The target was a protein containing a pyridoxamine 5'-phosphate oxidase N-terminal domain. The site considered here was a surface of strands bordered by loops and helices, with many charged residues.

Target sequence: MTHDIDTIEALEAIYGIPLATAVAKVADRLVPVYREWIAASRFCIFTTVGPEGTDASPRGEDGPVVIEIDERTLALPDWHGNNRVDSLRNIVRDGRVSLLFMVPGSDNVVRVNGTARLTVDPAVLGRFERGAKRPRSVIVVRIGEVYFQCARALLRSKLWSSGDQSAGLPTPGQILAALSDDRHGGEAYDAVWPERARETLW

Starting nanobody: QVQLQESGGGLVQPGGSLRLSCAASGDTFGIFTMGWYRQSPGKQRELVATITFNGFTDHVYSVKGRFTISRENAKNAWYLQMNSLKPEDTGVYYCHAALGKYLQSWGQGTQVTVSS

Predicted complex (target, then binder):
């Protein structure tokens, strides 16, 4: 006897089928109500999958986190980083992606499942230029489906109302030092990071 | 919406081969994953193979090495090459297209019968 759910049949025996409203809320394109919600979002979680595994990363901008190319296509920039390109490798190899959009203060999220490609087309890069800076590439997402979710997790965690819960946590410098036998990170890393982050946002 | 049309089923002897085809029409933008499912008599519909829009394939263990899914983007079509067919492969084969977890389209099904 096992207490694990290891078949889809067993899973469905416990959970049943989706409610009609759960299916009815799903669109195959940016209808006006979803367009408005996504356009208000400055932040999303971007998730990819591939043969080496999954990757999730935060994406954020000082305006909408994505731009609408057309009713079925979103684009977001890939800026400077440490050249660890796990999400981008997944896009090149597989292309399946998910975006989870949040707006601070709301218990609702909007989710997009779709497929993505990477481009360095100058016309597309130019949509994201900030002075002399441009992204290294742009992620272009074909929308498969978009739908909202009332995320009880946001309610339970009080994500928007709990304030700063980070006191006492290891700093990035402490984490890097611990994992590299002090070859990287430490107090010096932490001391310069706020200024370095501000200078390399884009 | 997406409409799917299967072809290529039929009667074949054990050890034989068939090639199933699925053509998609209508609004095919955003098709995320294409696939083949089958339903044997008295059983529930089960996954056989999938292919993503970018070409990544996955096959269930019982058909690995014998079946190959492929796609032809210019025609909005995908295929299931079935080799070394066994009586256990008998069933109705359904073409499937997903735009995500919720939005899906199914073909009407094509009969495959493996019998001497």
């Amino acid at each position: 006897m096992t207490h694990d759910i290891d078949t889809i049949e067993a899973l469905e025996a416990i959970y049943g089928i989706p409610l009609a409203t759960a299916v009815a809320k799903v669109a195959d394109r940016l209808v006006p109500v979803y367009r408005e919600w996504i356009a208000a979002s400055r932040f999303c979680i971007f998730t990819t999958v591939g043969p080496e595994g999954t990757d999730a990363s935060p994406r954020g901008e000082d305006g909408p986190v994505v731009i609408e190319i057309d009713e079925r296509t979103l684009a977001l920039p890939d800026w400077h980083g440490n050249n660890r390109v796990d999400s981008l490798r997944n896009i090149v190899r597989d292309g399946r992606v998910s975006l989870l959009f949040m707006v601070p203060g709301s218990d609702n999220v909007v989710r997009v499942n779709g497929t993505a490609r990477l481009t360095v087309d100058p016309a597309v890069l130019g949509r994201f230029e900030r002075g002399a800076k441009r992204p290294r590439s742009v992620i272009v997402v074909r929308i498969g489906e978009v739908y909202f979710q009332c995320a009880r997790a946001l309610l339970r965690s009080k994500l928007w109302s709990s304030g700063d819960q980070s006191a006492g946590l290891p700093t990035p410098g402490q984490i890097l030092a611990a994992l590299s036998d002090d070859r990287h990170g430490g107090e010096a890393y932490d001391a310069v990071w706020p200024e370095r982050a501000r200078e390399t946002l884009w | 919406q997406v409409q799917l049309q299967e072809s290529g089923g039929g009667l074949v002897q054990p050890g034989g081969s068939l090639r199933l085809s699925c053509a998609a029409s209508g609004d095919t933008f955003g098709i995320f994953t294409m696939g083949w499912y089958r339903q044997s008599p008295g059983k529930q519909r089960e996954l056989v193979a999938t292919i993503t829009f970018n070409g990544f394939t996955d096959h269930v263990y019982s058909v690995k090495g014998r079946f190959t899914i492929s796609r032809e983007n210019a025609k909005n079509a995908w295929y299931l090459q079935m080799n070394s067919l066994k009586p256990e492969d008998t069933g109705v084969y359904y073409c499937h297209a997903a735009l995500g977890k919720y939005l899906q389209s199914w073909g009407q099904g094509t009969q495959v019968t493996v019998s001497s």

Residues were numbered sequentially along each chain, without an antibody numbering scheme. All structures and changes in binding were computed, and none was measured in the laboratory. Each candidate was made from, and compared with, the best design so far, termed the baseline. The first baseline, the starting nanobody, could not be placed reliably on the target.

## Candidate 1: G100D

G100D, in CDR3, reduced predicted binding. Aspartate added a negative charge and restricted a flexible backbone position, but neither design had a dependable pose, so no contact could explain the result.

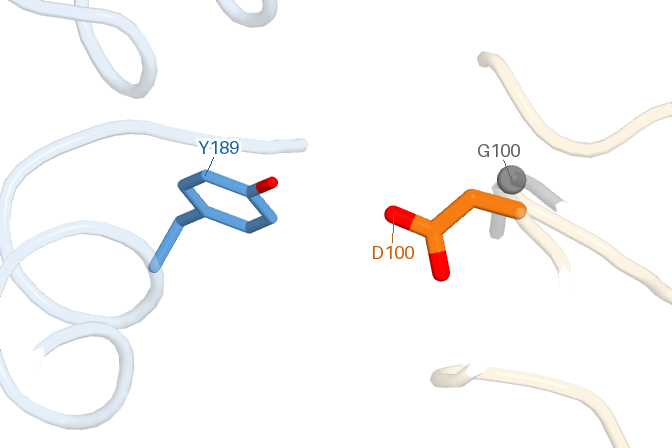
G100D near target Tyr189, with the designs superimposed and the old side chain in gray, the new in orange and target residues in blue. Here and below, any dashes link polar atoms that lie close in one sampled model; a bond that most other predictions lack is treated as absent in the text.

## Candidate 2: F29E and F56R

With F29E in CDR1 and F56R in CDR2, the nanobody was less likely to bind, by the model. Both mutations exchanged an aromatic ring for a charge. The pose remained uncertain, and their effects could not be separated.

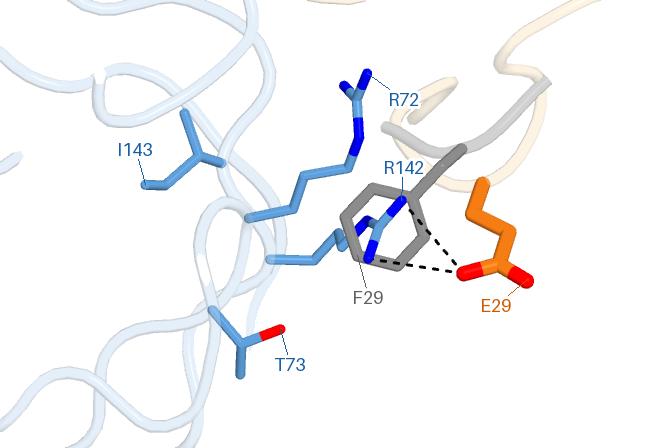
F29E with target Arg72, Thr73, Arg142 and Ile143.

## Candidate 3: F56D and L103V

Combining F56D in CDR2 with L103V in CDR3 gave a predicted loss. Both removed hydrophobic surface, but without a settled pose the cause was unclear.

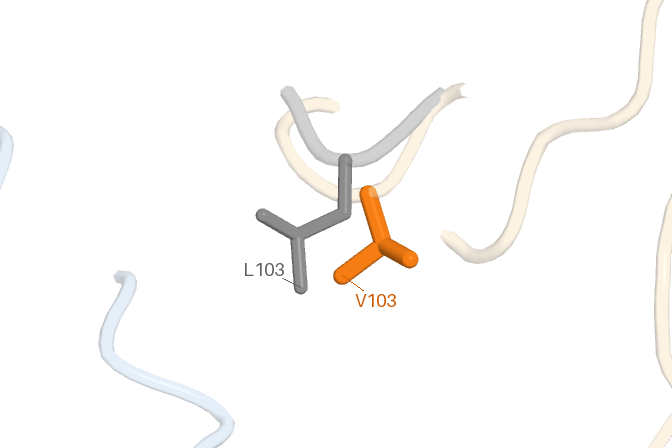
L103V with the designs superimposed.

## Candidate 4: F32M and K101T

F32M in CDR1 and K101T in CDR3 were together expected to reduce affinity. A ring became a flexible chain and a positive charge was removed, again with no reliable contacts to interpret. The starting sequence remained the baseline.

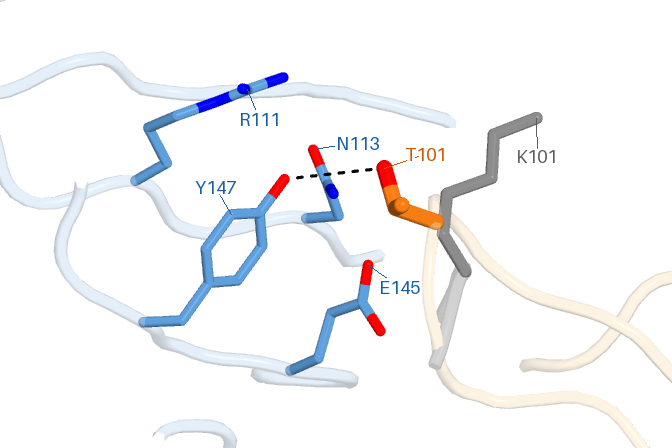
K101T with target Arg111, Asn113, Glu145 and Tyr147.

## Candidate 5: L99Q

L99Q, in CDR3, produced a large predicted gain and became the baseline. The nanobody now adopted a defined pose, with Gln99 lying against target Gly144 and hydrogen bonding to its backbone. Glycine leaves the main chain accessible, and the glutamine amide could engage it as leucine could not. This bond plausibly anchored the loop.

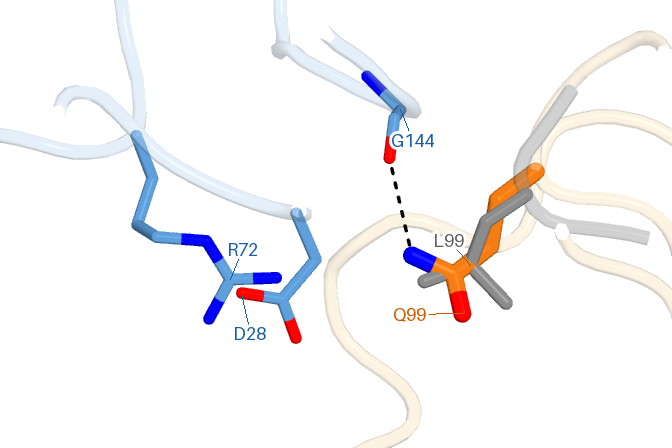
L99Q with target Asp28, Arg72 and Gly144.

## Candidate 6: F56R

Introduced alone, F56R in CDR2 reduced predicted binding and was not retained. Phe56 had packed against target Pro51 and Asp94, whereas arginine formed a hydrogen bond to the backbone of target Arg93. Binder Thr52 and Asn54 lost their bonds to the backbones of target Asp94 and Ile91, respectively, and binder Lys101 came near the like-charged target Arg111. The ring therefore seemed to support the neighboring CDR2 contacts.

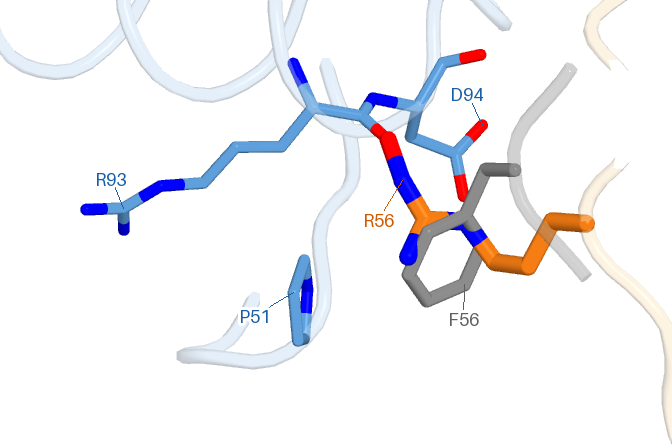
F56R with target Pro51, Arg93 and Asp94.

## Candidate 7: F32L

The CDR1 mutation F32L improved the modelled interface and was carried forward. Leucine rested on the same target residues as phenylalanine: Arg96, Asn113 and Gly114. The contacts thus did not explain the gain, although a smaller aliphatic group may have fitted this strand surface more easily.

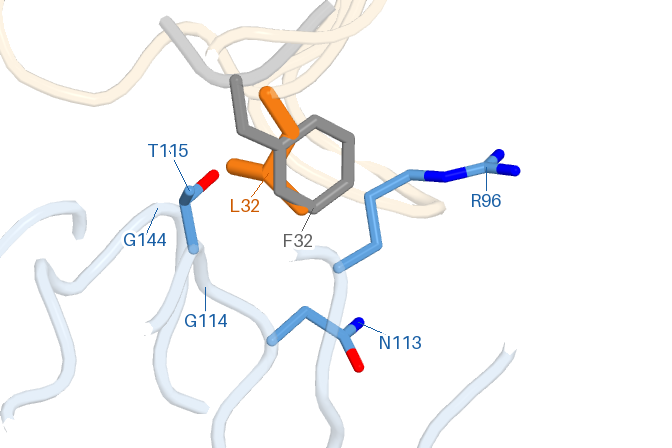
F32L with target Arg96, Asn113, Gly114 and Thr115.

## Candidate 8: L32M and K101V

L32M in CDR1 with K101V in CDR3 was expected to enhance affinity, and both entered the baseline. Methionine kept the packing against target Arg96, Asn113 and Gly114, and valine preserved the main-chain hydrogen bond to target Glu145. Binder Asn54 also gained contact with target Gly95.

Methionine's flexibility or the removal of a positive charge near target Arg111 might have helped, but neither mutation was isolated. The similar pair in candidate 4 had given a predicted loss, so any benefit may have depended on Gln99, or on valine in place of threonine.

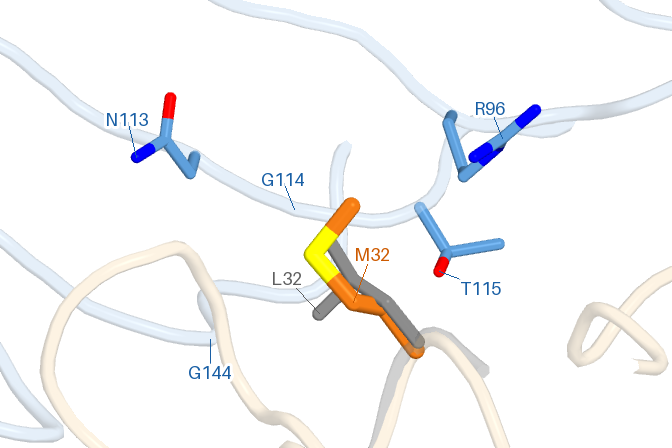
L32M with target Arg96, Asn113, Gly114 and Thr115.

## Candidate 9: N54F

With N54F in CDR2, the modelled interface deteriorated sharply. Asn54 had hydrogen bonded to the backbones of target Ile91 and Ala116 while packing on Asp94 and Gly95. Phenylalanine touched target Gly95 and Arg117 but could not make those bonds, and binder Thr52 and Phe56 both lost contact with target Asp94. A small polar side chain apparently held this loop in place, and the baseline kept it.

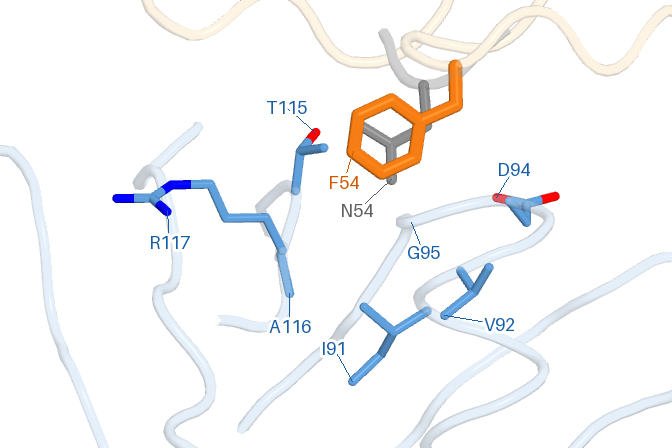
N54F with target Ile91, Asp94, Gly95, Ala116 and Arg117.

## Candidate 10: F56R and Q99L

F56R in CDR2 and the CDR3 reversion Q99L made binding far less likely, by the model. The pose became unreliable, leaving neither the ring packing on target Pro51 and Asp94 nor the amide bond to target Gly144. Since F56R alone had preserved a pose in an earlier baseline, losing Gln99 was probably the larger factor.

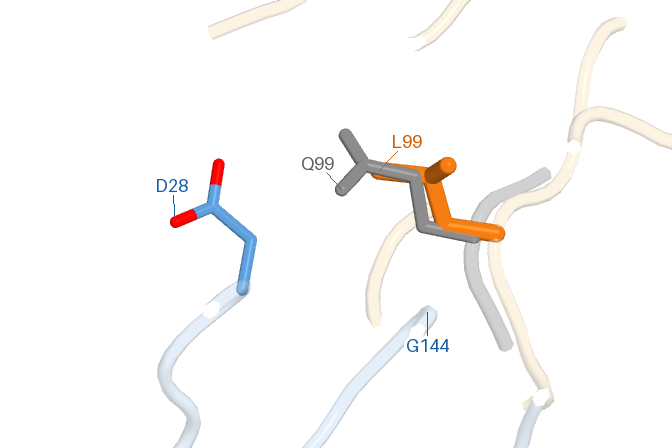
Q99L with target Asp28 and Gly144.

## Candidate 11: G100R

G100R, in CDR3, was expected to reduce affinity greatly. Gly100 had only grazed target Asn113 and Glu145, yet with arginine the nanobody could no longer be placed confidently, despite the opposite charge of Glu145. The position may have lacked room for a side chain or required glycine's backbone freedom, either of which would also fit the result for G100D.

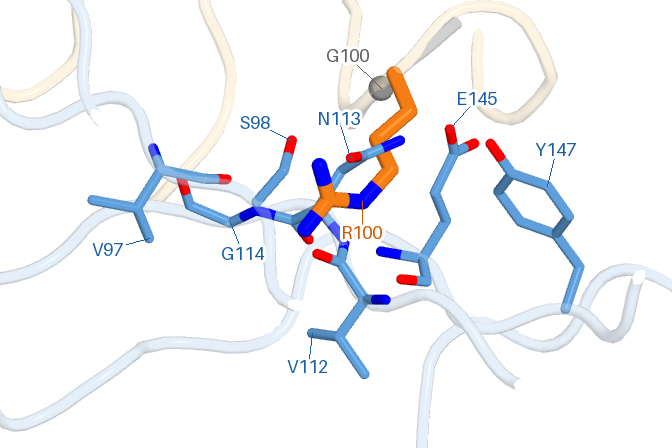
G100R with the designs superimposed, showing target Val112, Asn113, Gly114, Glu145 and Tyr147.

## Candidate 12: L103Q

Predicted binding was reduced by L103Q in CDR3, and leucine was kept. Leu103 had packed against target Val26, Asp28 and Glu145. Glutamine retained the Val26 contact and the main-chain bond to Glu145 but lost the remaining packing. Unlike at position 99, the amide found no hydrogen-bonding partner on the target, suggesting that a branched hydrophobic group filled this space better.

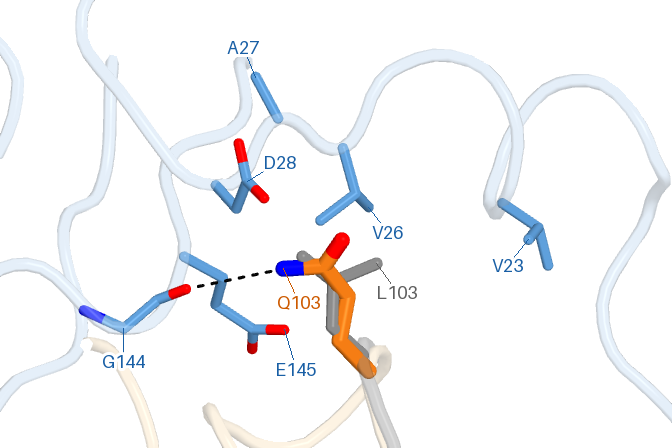
L103Q with target Val26, Asp28, Gly144 and Glu145.

## Candidate 13: F56Y

F56Y, in CDR2, left predicted binding essentially unchanged, and the baseline retained phenylalanine. Tyrosine packed on target Pro51 and Asp94 as before, and its hydroxyl added no bond. Together with F56R, this suggested that the aromatic ring was the useful feature.

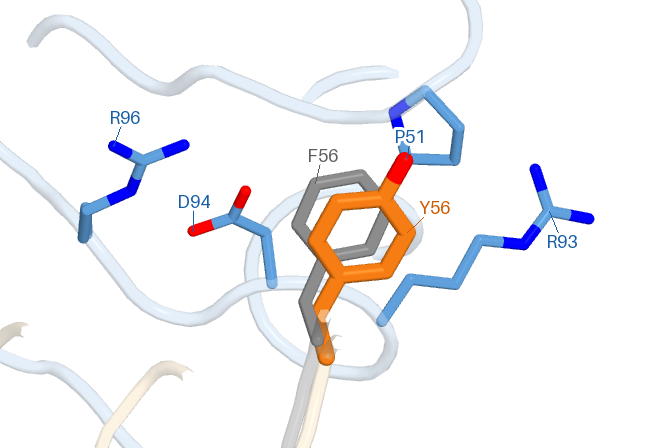
F56Y with target Pro51, Arg93, Asp94 and Arg96.

## Candidate 14: G30S

The CDR1 mutation G30S led to a predicted loss and was not adopted. Gly30 had lightly touched target Arg72, Ile143 and Gly144. Serine hydrogen bonded to the backbones of target Asp28 and Ile143 and packed on Gly144, as binder Met32 now also did.

Binder Gln99, however, exchanged its bond to target Gly144 for a main-chain bond with Glu145, and binder Asn54 lost its packing on target Asp94 and Gly95. The new contacts appeared to displace more valuable ones.

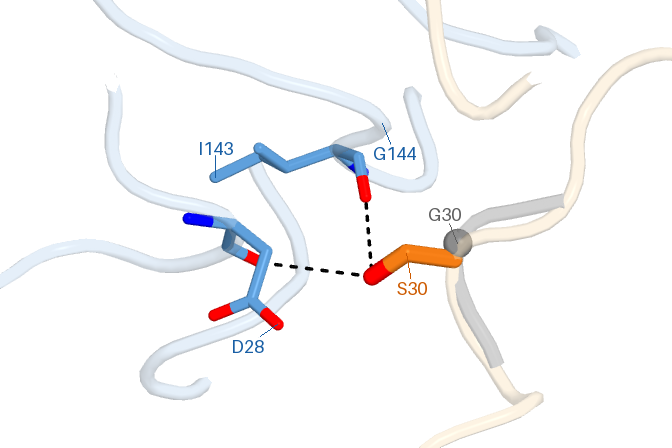
G30S with target Asp28, Ile143 and Gly144.

## Candidate 15: F29Y and G100E

F29Y in CDR1 together with G100E in CDR3 caused a large predicted loss. Phe29 had packed against target Arg72 and Arg142, with a main-chain bond to the latter, and Gly100 had lain beside target Asn113 and Glu145. The variant had no dependable pose. Glutamate was the likelier cause, given the other substitutions of Gly100 and the nearby negative charge, but an effect of tyrosine could not be excluded.

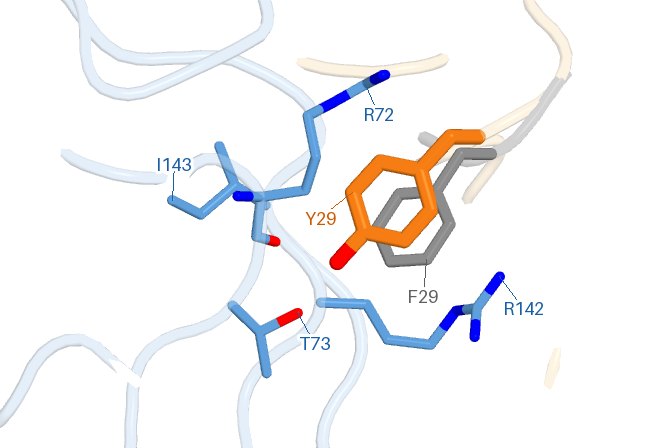
F29Y with the designs superimposed, showing target Arg72, Thr73, Arg142 and Ile143.

## Final design and interface preferences

The best design was candidate 8, which differed from the start by F32M, L99Q and K101V. Its predicted binding was greatly improved, although the modelled interface was only moderately confident.

Final sequence: QVQLQESGGGLVQPGGSLRLSCAASGDTFGIMTMGWYRQSPGKQRELVATITFNGFTDHVYSVKGRFTISRENAKNAWYLQMNSLKPEDTGVYYCHAAQGVYLQSWGQGTQVTVSS

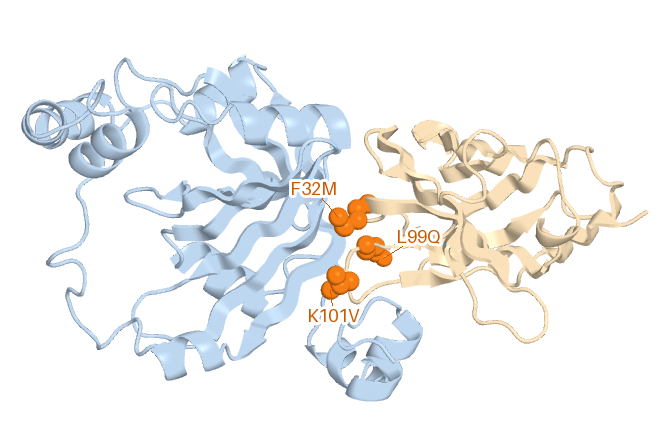
The final complex, with the target in pale blue, the nanobody in pale orange and side chains differing from the start as orange spheres.

The predictions favored a binder that engaged the target's exposed backbone. In CDR3, Gln99 supplied an amide for target Gly144, while the main chain of Val101, Tyr102 and Leu103 bonded to target Glu145. Tyr102 also packed on target Ala22, Val26 and Tyr147, and position 103 favored hydrophobic leucine over glutamine. In CDR2, position 54 favored a small amide reaching target Ile91 and Ala116, and position 56 an aromatic ring over target Pro51 and Asp94. In CDR1, position 32 favored an aliphatic chain against target Arg96, Asn113 and Gly114.

Other contacts were never tested individually. Binder Asp27 formed salt bridges with target Arg29 and Arg72, despite lying near Asp28. Binder Phe29 and Phe53 packed on target Arg142, and binder Thr52 bonded to the backbone of target Asp94.

The predictions argued against replacing binder Gly30 or Gly100, restoring leucine at position 99, or placing a bulky ring at 54 or a charge at 56. New hydrogen bonds brought no predicted benefit when they disturbed those already made by Asn54 or Gln99.